# An antibody Fv against an acyl carrier protein

The target, an acyl carrier protein from a Gemmatimonadales bacterium: MGDESRISSRVRQLLAQVLDVPPDSIGPGFSADSTGGWTSLNHLMLVSQLESEFEVVFSNQEIGELTSFTAIIEALGRRLDAGT

The starting antibody Fv: VH: DVQLQESGPSLVKPSQTLSLTCSVTGDSITRGLWSWIRKFPGNRLEYMGYVYGNGKTNYNPSLKSRISITRDTSKNQYYLDLNSVTTEDTATYYCANDGSSYWGQGTLVTVSA VL: DIVLTQSPATLSVTPGNSVSLSCRASQSVISELHWYQQKSHESPRLLIKAATTRLSGIPSRFSGSGSGTDFTLSINSVETEDFGMYFCQQDTPNGSTFGGGTKLEIK

Structure prediction before any mutation:
């Protein structure tokens, strides 16, 4: 509840900024299917900003899967958690 | 119920390396990021840096030549090494979790001849 | 390097009165601004995350507002347990910094 990770908080702010939506509107169900502003151009901008922010490089397959708040958090975990 | 506890020496001589341990219980350091912060005399706080579960680090640029933050996931501990200390490094050192909602008690480290 | 300037440096208040503490950033931090309380001989305690989000267990008399560069922590009807230091923190990819603090003391 009040214990959101800094990774999750940064992803929320990036989504809000790129998609021009309130941060409060971005919850576990937030996805490209639940919003009209997640265009192909905004998707590429979002991926670029995620890679820069977290200093990671996503595969082409991962880029296609980064279409929801939870999918982005999971992909970053695979890059930043122990055992990766 | 997350708990963090700093441990290490309270007195370090100038030019030596300051080494501290943060022991974490109630959460795993394999996920998220884990921080070191210090408070100088006069109530000034400085964010020193953090380490991710995979060992990747991010350091305050002012400390980057002297700082090392590492972790041991099997012990659920992470560490601070600050090289070539001077009296200006005298401070209370804190460790804190991802999200900064839990902090250790803090440990005062004095750098003095 | 993002500098956070807190004002006033010291704020004397009688319990029951309301106060506002200011934090100004040298460049925009959007909403990545956090507020902490630190009492003597204690560790910092996170009060407000992301400019406006009060953590669970924090009394409702604490509230945060602002965005960009100008941020405020408000304490409605100060209680004796509220006296101590208050710090703001920004957390952007270029690095995290703290403000110099405001001391809230009994008048």
């Amino acid at each position: 509840m009040g214990d959101e990770s800094r990774i999750s908080s940064r992803v929320r702010q990036l989504l809000a900024q790129v998609l021009d939506v309130p941060p409060d509107s971005i919850g576990p169900g937030f996805s490209a299917d639940s919003t009209g502003g997640w265009t192909s151009l905004n998707h590429l901008m979002l991926v670029s900003q995620l890679e820069s922010e977290f200093e990671v490089v996503f595969s082409n397959q991962e880029i296609g899967e980064l279409t929801s708040f939870t999918a982005i958090i999971e992909a970053l975990g695979r890059r930043l958690d122990a055992g990766t | 119920d997350v708990q963090l506890q700093e441990s290490g020496p309270s007195l370090v001589k100038p030019s030596q390396t300051l080494s501290l341990t943060c022991s974490v219980t109630g959460d795993s350091i394999t996920r998220g990021l884990w921080s070191w912060i210090r408070k100088f005399p006069g109530n000034r706080l400085e964010y020193m840096g953090y380490v991710y579960g995979n060992g990747k680090t991010n350091y305050n640029p002012s400390l980057k030549s002297r700082i090392s933050i590492t972790r041991d996931t099997s012990k659920n501990q992470y560490y601070l090494d600050l090289n070539s200390v001077t009296t200006e490094d005298t401070a209370t050192y804190y460790c804190a979790n991802d999200g900064s909602s839990y902090w250790g008690q803090g440990t005062l480290v004095t750098v003095s001849a | 390097d993002i500098v956070l300037t807190q004002s006033p440096a010291t704020l004397s208040v009688t319990p029951g009165n309301s106060v506002s503490l200011s934090c100004r950033a040298s460049q925009s931090v959007i909403s990545e601004l956090h507020w902490y309380q630190q009492k003597s001989h204690e560790s910092p305690r996170l009060l407000i995350k992301a400019a406006t989000t009060r953590l669970s267990g924090i009394p409702s008399r604490f509230s945060g507002s602002g965005s960009g560069t100008d941020f405020t922590l408000s304490i409605n009807s100060v209680e004796t347990e509220d006296f101590g230091m208050y710090f703001c923190q920004q957390d952007t990819p270029n690095g995290s910094t703290f403000g110099g603090g405001t001391k809230l003391e009994i008048k």

The site comprises the target's N-terminal loop (M1 to S5), the helix that follows (including R6, I7, S9, R10 and Q13), E53 to E55, and R79 to A82 near the C-terminus. Antibody residues are marked HC (heavy chain) or LC (light chain) and numbered sequentially along each chain; unmarked residues belong to the target.

Each trial is compared with the template, the best design up to that point. All structures and binding effects here come from computation, not experiment.

## 1. HC position 101

S to N at HC position 101, in CDR-H3, is expected to hurt greatly. The serine hydrogen-bonds to D3, while the variant has no reliable docked structure. The larger amide may not fit where the hydroxyl does. The starting design remains the template.

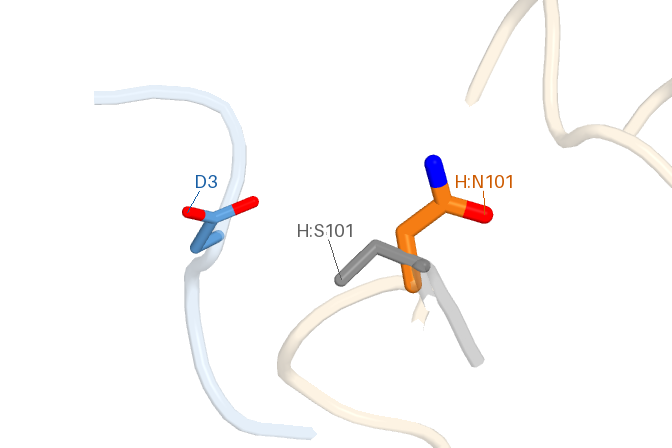
HC S101N is overlaid on the template's pose near D3, with the old side chain gray, the new one orange and target residues blue. Each close-up shows one of several predicted models, with close polar atoms joined by dashes; the text goes by what most predictions agree on, which may be fewer bonds.

## 2. LC position 93

Changing P to L at LC position 93, in CDR-L3, is expected to help. Proline rests against E53; leucine keeps that contact and reaches L14. The added nonpolar contact may contribute, as may freeing the loop from proline's rigid ring. This variant becomes the template.

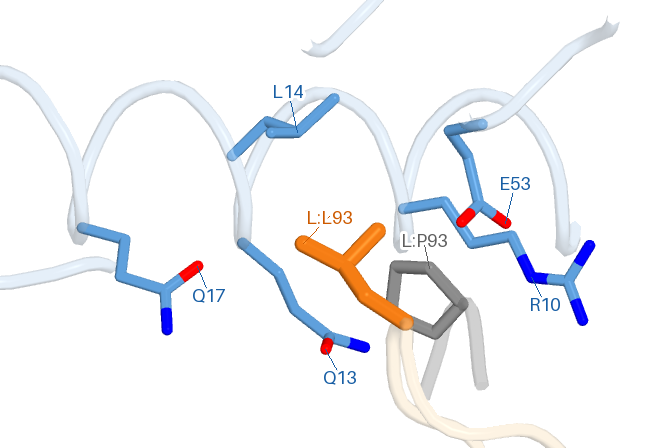
LC P93L is shown with R10, Q13, L14, Q17 and E53, the old binder overlaid on the new pose.

## 3. HC position 98 and LC position 32

Together, D to N at HC position 98 and E to Q at LC position 32 are expected to hurt severely. In the template, HC D98 lies against S5 and R6 and hydrogen-bonds to the R6 backbone, while LC E32 hydrogen-bonds to S9 and touches Q13. The variant cannot be placed with confidence. Losing two negative charges near R6 and R10 is a plausible cause, and both acids stay.

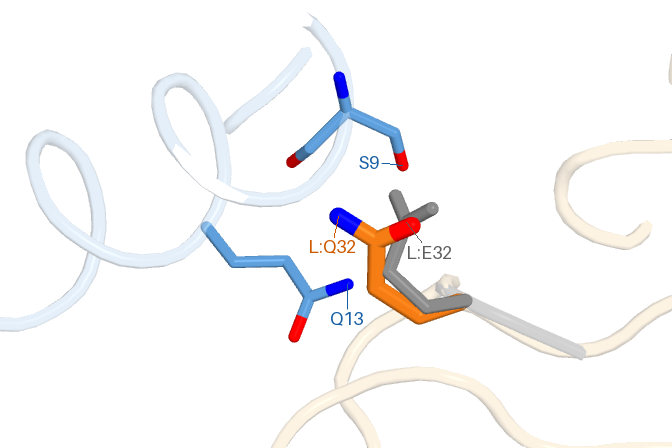
LC E32Q is overlaid on the template's pose beside S9 and Q13.

## 4. HC position 99 and LC position 49

G to S at HC position 99, with K to Q at LC position 49, is expected to help. The glycine only grazes E4 and R6, whereas serine meets D3 and hydrogen-bonds to it. In the LC framework, glutamine keeps lysine's hydrogen bond to the E4 backbone, adds one to the D3 backbone and lies against both residues. HC S101 also gains a bond to D3. Neutral donors appear to suit this loop, though neither change can be credited alone. Both enter the template.

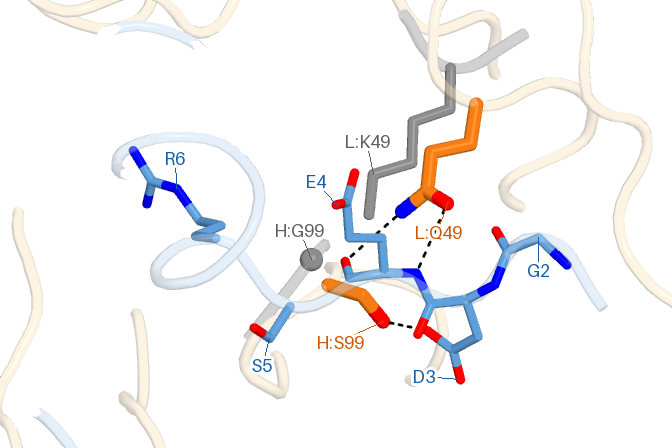
LC K49Q and HC G99S are shown with target residues G2 to R6.

## 5. HC position 31

R to L at HC position 31, in CDR-H1, is expected to hurt. Both side chains lie against D81, so the contacts do not explain the loss. A positive charge probably suits this acidic neighbour better than a hydrocarbon. The arginine stays.

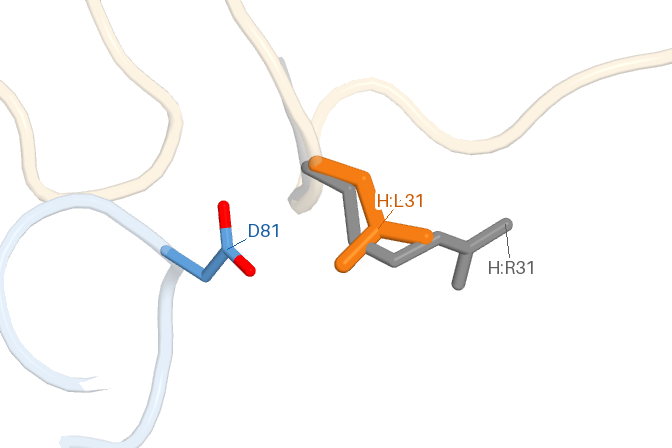
HC R31L is shown beside D81.

## 6. HC position 99

From S to N at HC position 99, little difference is expected. Serine's contact and hydrogen bond with D3 give way to bonds with the backbone of D3 and E4, and HC Y50 comes to touch R10. One polar arrangement seems to stand in for the other, and the template keeps serine.

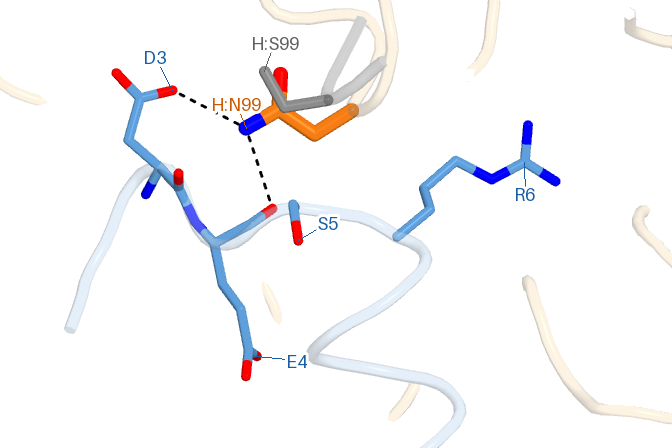
HC S99N is shown with D3, E4, S5 and R6.

## 7. LC positions 55 and 92

L to A at LC position 55 and T to S at LC position 92 are jointly expected to help. Leucine rests on G2, while alanine only brushes D3; threonine grazes R10 and Q13, and serine only Q13.

Around them, LC S56 gains hydrogen bonds to D3 and HC S101 settles against it. Bonds are lost from HC S99 to D3, LC Q49 to the D3 backbone, and LC L93 to Q13. Smaller side chains may let the target's N-terminus seat better, but the mixed contacts leave this uncertain. Both changes are carried forward.

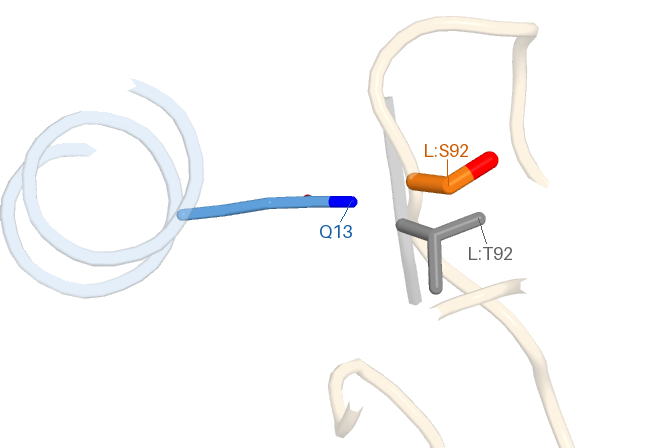
LC T92S is shown near Q13.

## 8. HC positions 33 and 52

The pairing of L to Y at HC position 33 with Y to M at HC position 52 is expected to hurt badly. The new tyrosine touches I7 as well as leucine's partner R6, but methionine keeps only L80 of the old ring's partners, I7 and L80.

HC G53 and HC N54 lose backbone bonds to L80 and R79 respectively, and HC S101 loses its bond to D3. New backbone bonds from LC S92 to R10 and LC L93 to Q13 evidently do not compensate. Relocating the aromatic bulk may unseat CDR-H2. Neither change is kept.

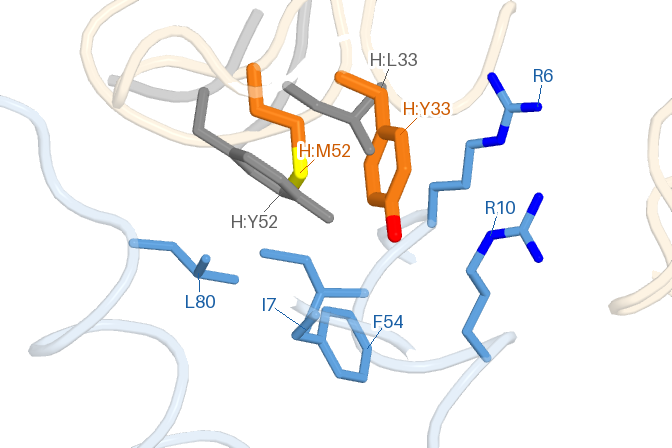
HC L33Y and HC Y52M are shown with R6, I7, R10, F54 and L80.

## 9. HC position 52 and LC position 49

Y to F at HC position 52, combined with Q to K at LC position 49, is expected to hurt. Phenylalanine retains the contacts with I7 and L80. Lysine forms a salt bridge with D3 but lacks glutamine's bond to the E4 backbone. LC S56 loses its bond to D3, while HC K56 gains a salt bridge with E55. The disturbed hydrogen bonds or the missing tyrosine hydroxyl could be responsible. The template stands.

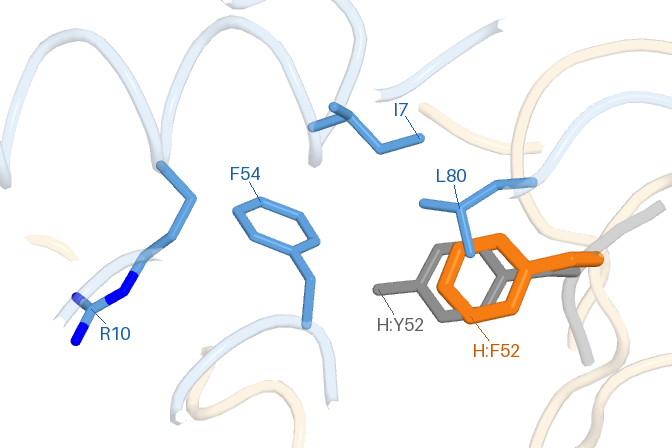
HC Y52F is shown with I7, R10, F54 and L80.

## 10. HC position 98 and LC position 92

With D to N at HC position 98 and S to G at LC position 92, the variant is expected to bind less well. Asparagine stays against S5, adds a hydrogen bond to it, and bonds to R6 backbone to backbone. Glycine, like serine, hardly reaches Q13. HC S35 gains a bond to R6, and LC S31 meets P23. These gains do not explain the decline; lost charge or a looser CDR-L3 might. Both changes are dropped.

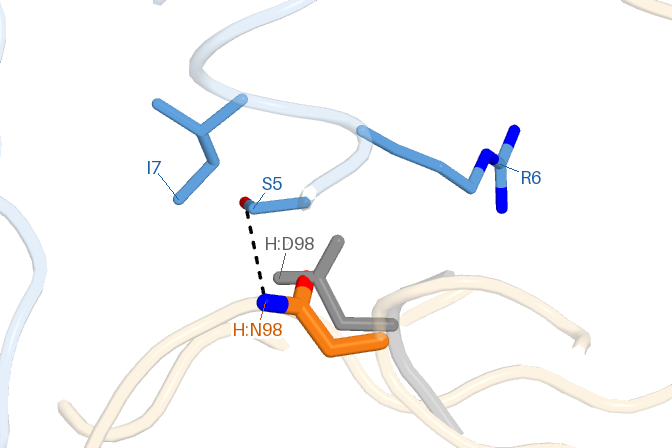
HC D98N is shown with S5, R6 and I7.

## 11. HC position 98 and LC position 32

D to L at HC position 98, alongside E to D at LC position 32, is expected to hurt greatly. No dependable binding pose emerges. Leucine's side chain cannot hydrogen-bond to the R6 backbone, and the shorter LC aspartate may fall short of glutamate's partners, S9 and Q13. Either could matter, and the template is unchanged.

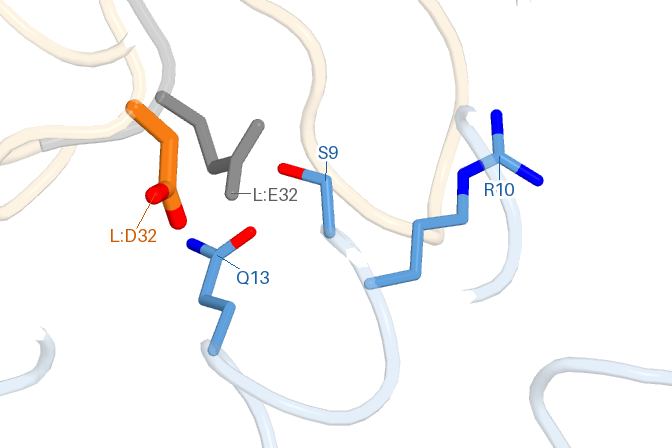
LC E32D is overlaid on the template's pose near S9, R10 and Q13.

## 12. HC position 98

On its own, D to N at HC position 98 is expected to hurt. Contact with S5 persists, and the hydrogen bond to R6 now runs between backbones. Since the side chains are similar in shape, the carboxylate itself probably matters: it suits the exposed NH groups and partial positive charge at the start of a helix. This change could account for the decline in trial 10. Aspartate stays.

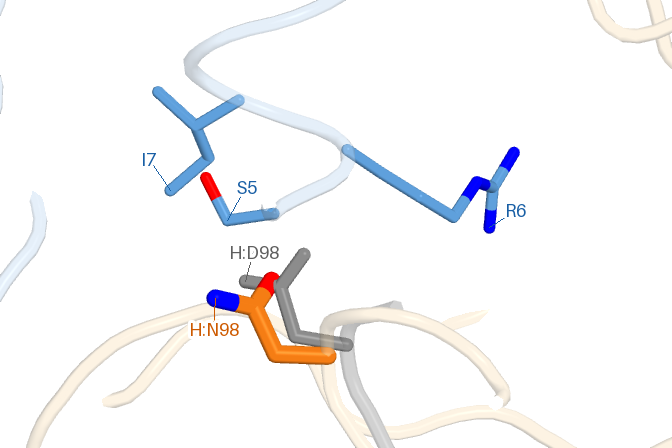
HC D98N is shown beside S5, R6 and I7.

## 13. LC position 93

L to N at LC position 93 is expected to be about neutral. Asparagine keeps the E53 contact and loses L14, while LC S31 gains a hydrogen bond to Q13. The L14 contact therefore seems dispensable, or the new bond offsets it. Leucine remains in the template.

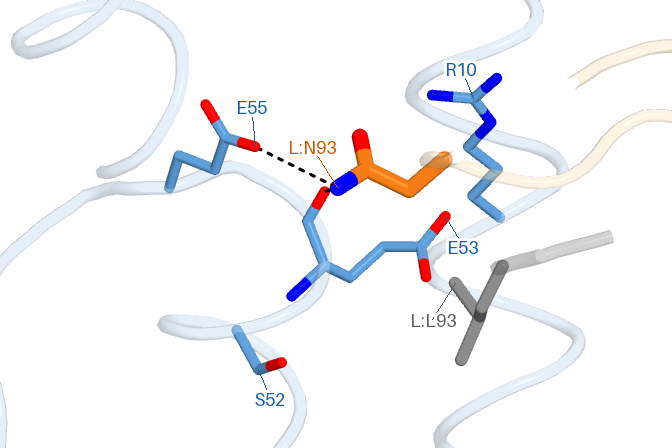
LC L93N is shown with R10, S52, E53 and E55, the old binder overlaid on the new pose.

## 14. HC position 33

Changing L to I at HC position 33 is expected to help. Leucine touches R6, and isoleucine reaches both R6 and I7. HC S35 gains a hydrogen bond to R6 and HC K56 a salt bridge with E55. HC Y47 no longer packs against R6, HC S101 loses its bond to D3, and LC Q49 its contact there. Earlier branching probably fits the helix better without adding bulk. This variant is the new template.

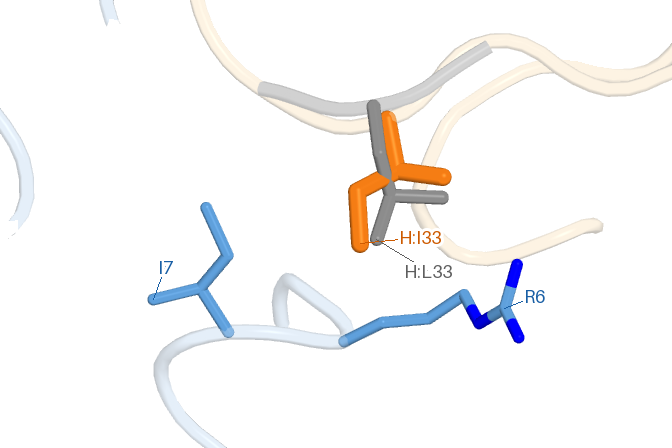
HC L33I is shown with R6 and I7.

## 15. HC positions 35 and 52

S to H at HC position 35, with Y to M at HC position 52, is expected to hurt severely. Serine hydrogen-bonds to R6, which histidine scarcely touches. Methionine keeps L80 but trades I7 for F54.

The antibody shifts on the target, losing the links from HC Y47 to R6, HC G53 to L80 and HC K56 to E55. In exchange, HC S100 bonds to R6, HC S101 bonds to D3, and LC I30 meets P23. Crowding near R6 or loss of the tyrosine ring may drive the shift. Neither change is retained.

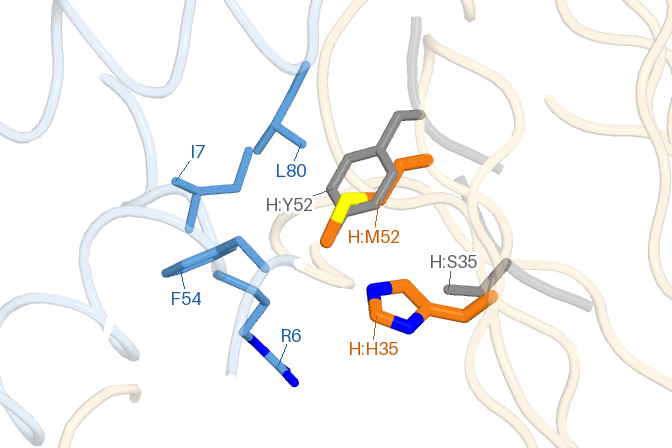
HC Y52M and HC S35H are shown with R6, I7, F54 and L80.

## 16. LC positions 56 and 93

Made together, S to N at LC position 56 and L to V at LC position 93 are expected to hurt. Asparagine loses serine's hydrogen bond to D3 and only skims G2 and D3. Leucine, which in this template lies against R10 and F54, gives way to a valine touching E53. Either loss may outweigh the gains: a salt bridge from HC R31 to D81, contact between HC Y50 and R6, and a bond from HC S99 to D3. The template holds.

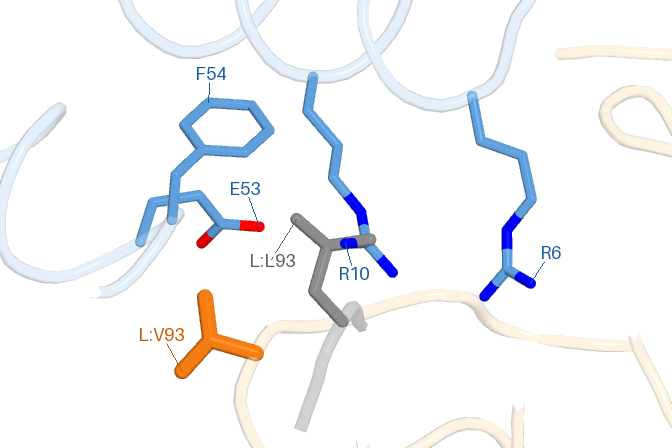
LC L93V is shown with R6, R10, E53 and F54.

## What the target asks of a binder

The best design comes from trial 14. It carries HC I33 and S99 and LC Q49, A55, S92 and L93, has a confidently modelled interface, and is predicted to bind far better than the starting Fv.

Its sequence: VH: DVQLQESGPSLVKPSQTLSLTCSVTGDSITRGIWSWIRKFPGNRLEYMGYVYGNGKTNYNPSLKSRISITRDTSKNQYYLDLNSVTTEDTATYYCANDSSSYWGQGTLVTVSA VL: DIVLTQSPATLSVTPGNSVSLSCRASQSVISELHWYQQKSHESPRLLIQAATTRASGIPSRFSGSGSGTDFTLSINSVETEDFGMYFCQQDSLNGSTFGGGTKLEIK

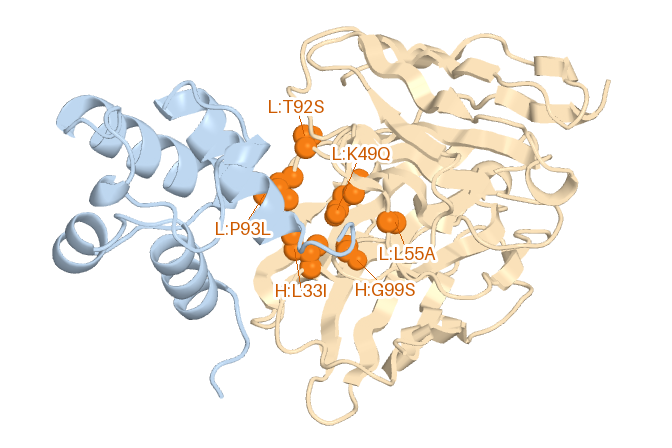
The final complex shows the target in pale blue, the binder in pale orange and side chains that differ from the start as orange spheres.

The predictions favor an interface centred on R6, with a salt bridge from LC D91, hydrogen bonds from HC S35 and HC Y47, and the HC D98 carboxylate at the start of the helix. Farther along, LC E32 meets S9 and Q13. Around I7 and L80, they favor isoleucine at HC 33 and tyrosine at HC 52, with HC G53 and HC N54 bonding to the target's backbone nearby. LC 93 accepts leucine or asparagine over proline.

Positive side chains at HC 31 and HC 56 face D81 and E55. Around the equally acidic D3 and E4, however, the favored design uses neutral polar residues: serines at HC 99, HC 101 and LC 56, and glutamine at LC 49, with a small alanine at LC 55.

The predictions argue against neutralizing HC D98, making HC 31 nonpolar or putting asparagine at HC 101. Methionine at HC 52, bulk at HC 33 or HC 35, and replacement of LC E32 also warrant caution, although each appears only in paired changes.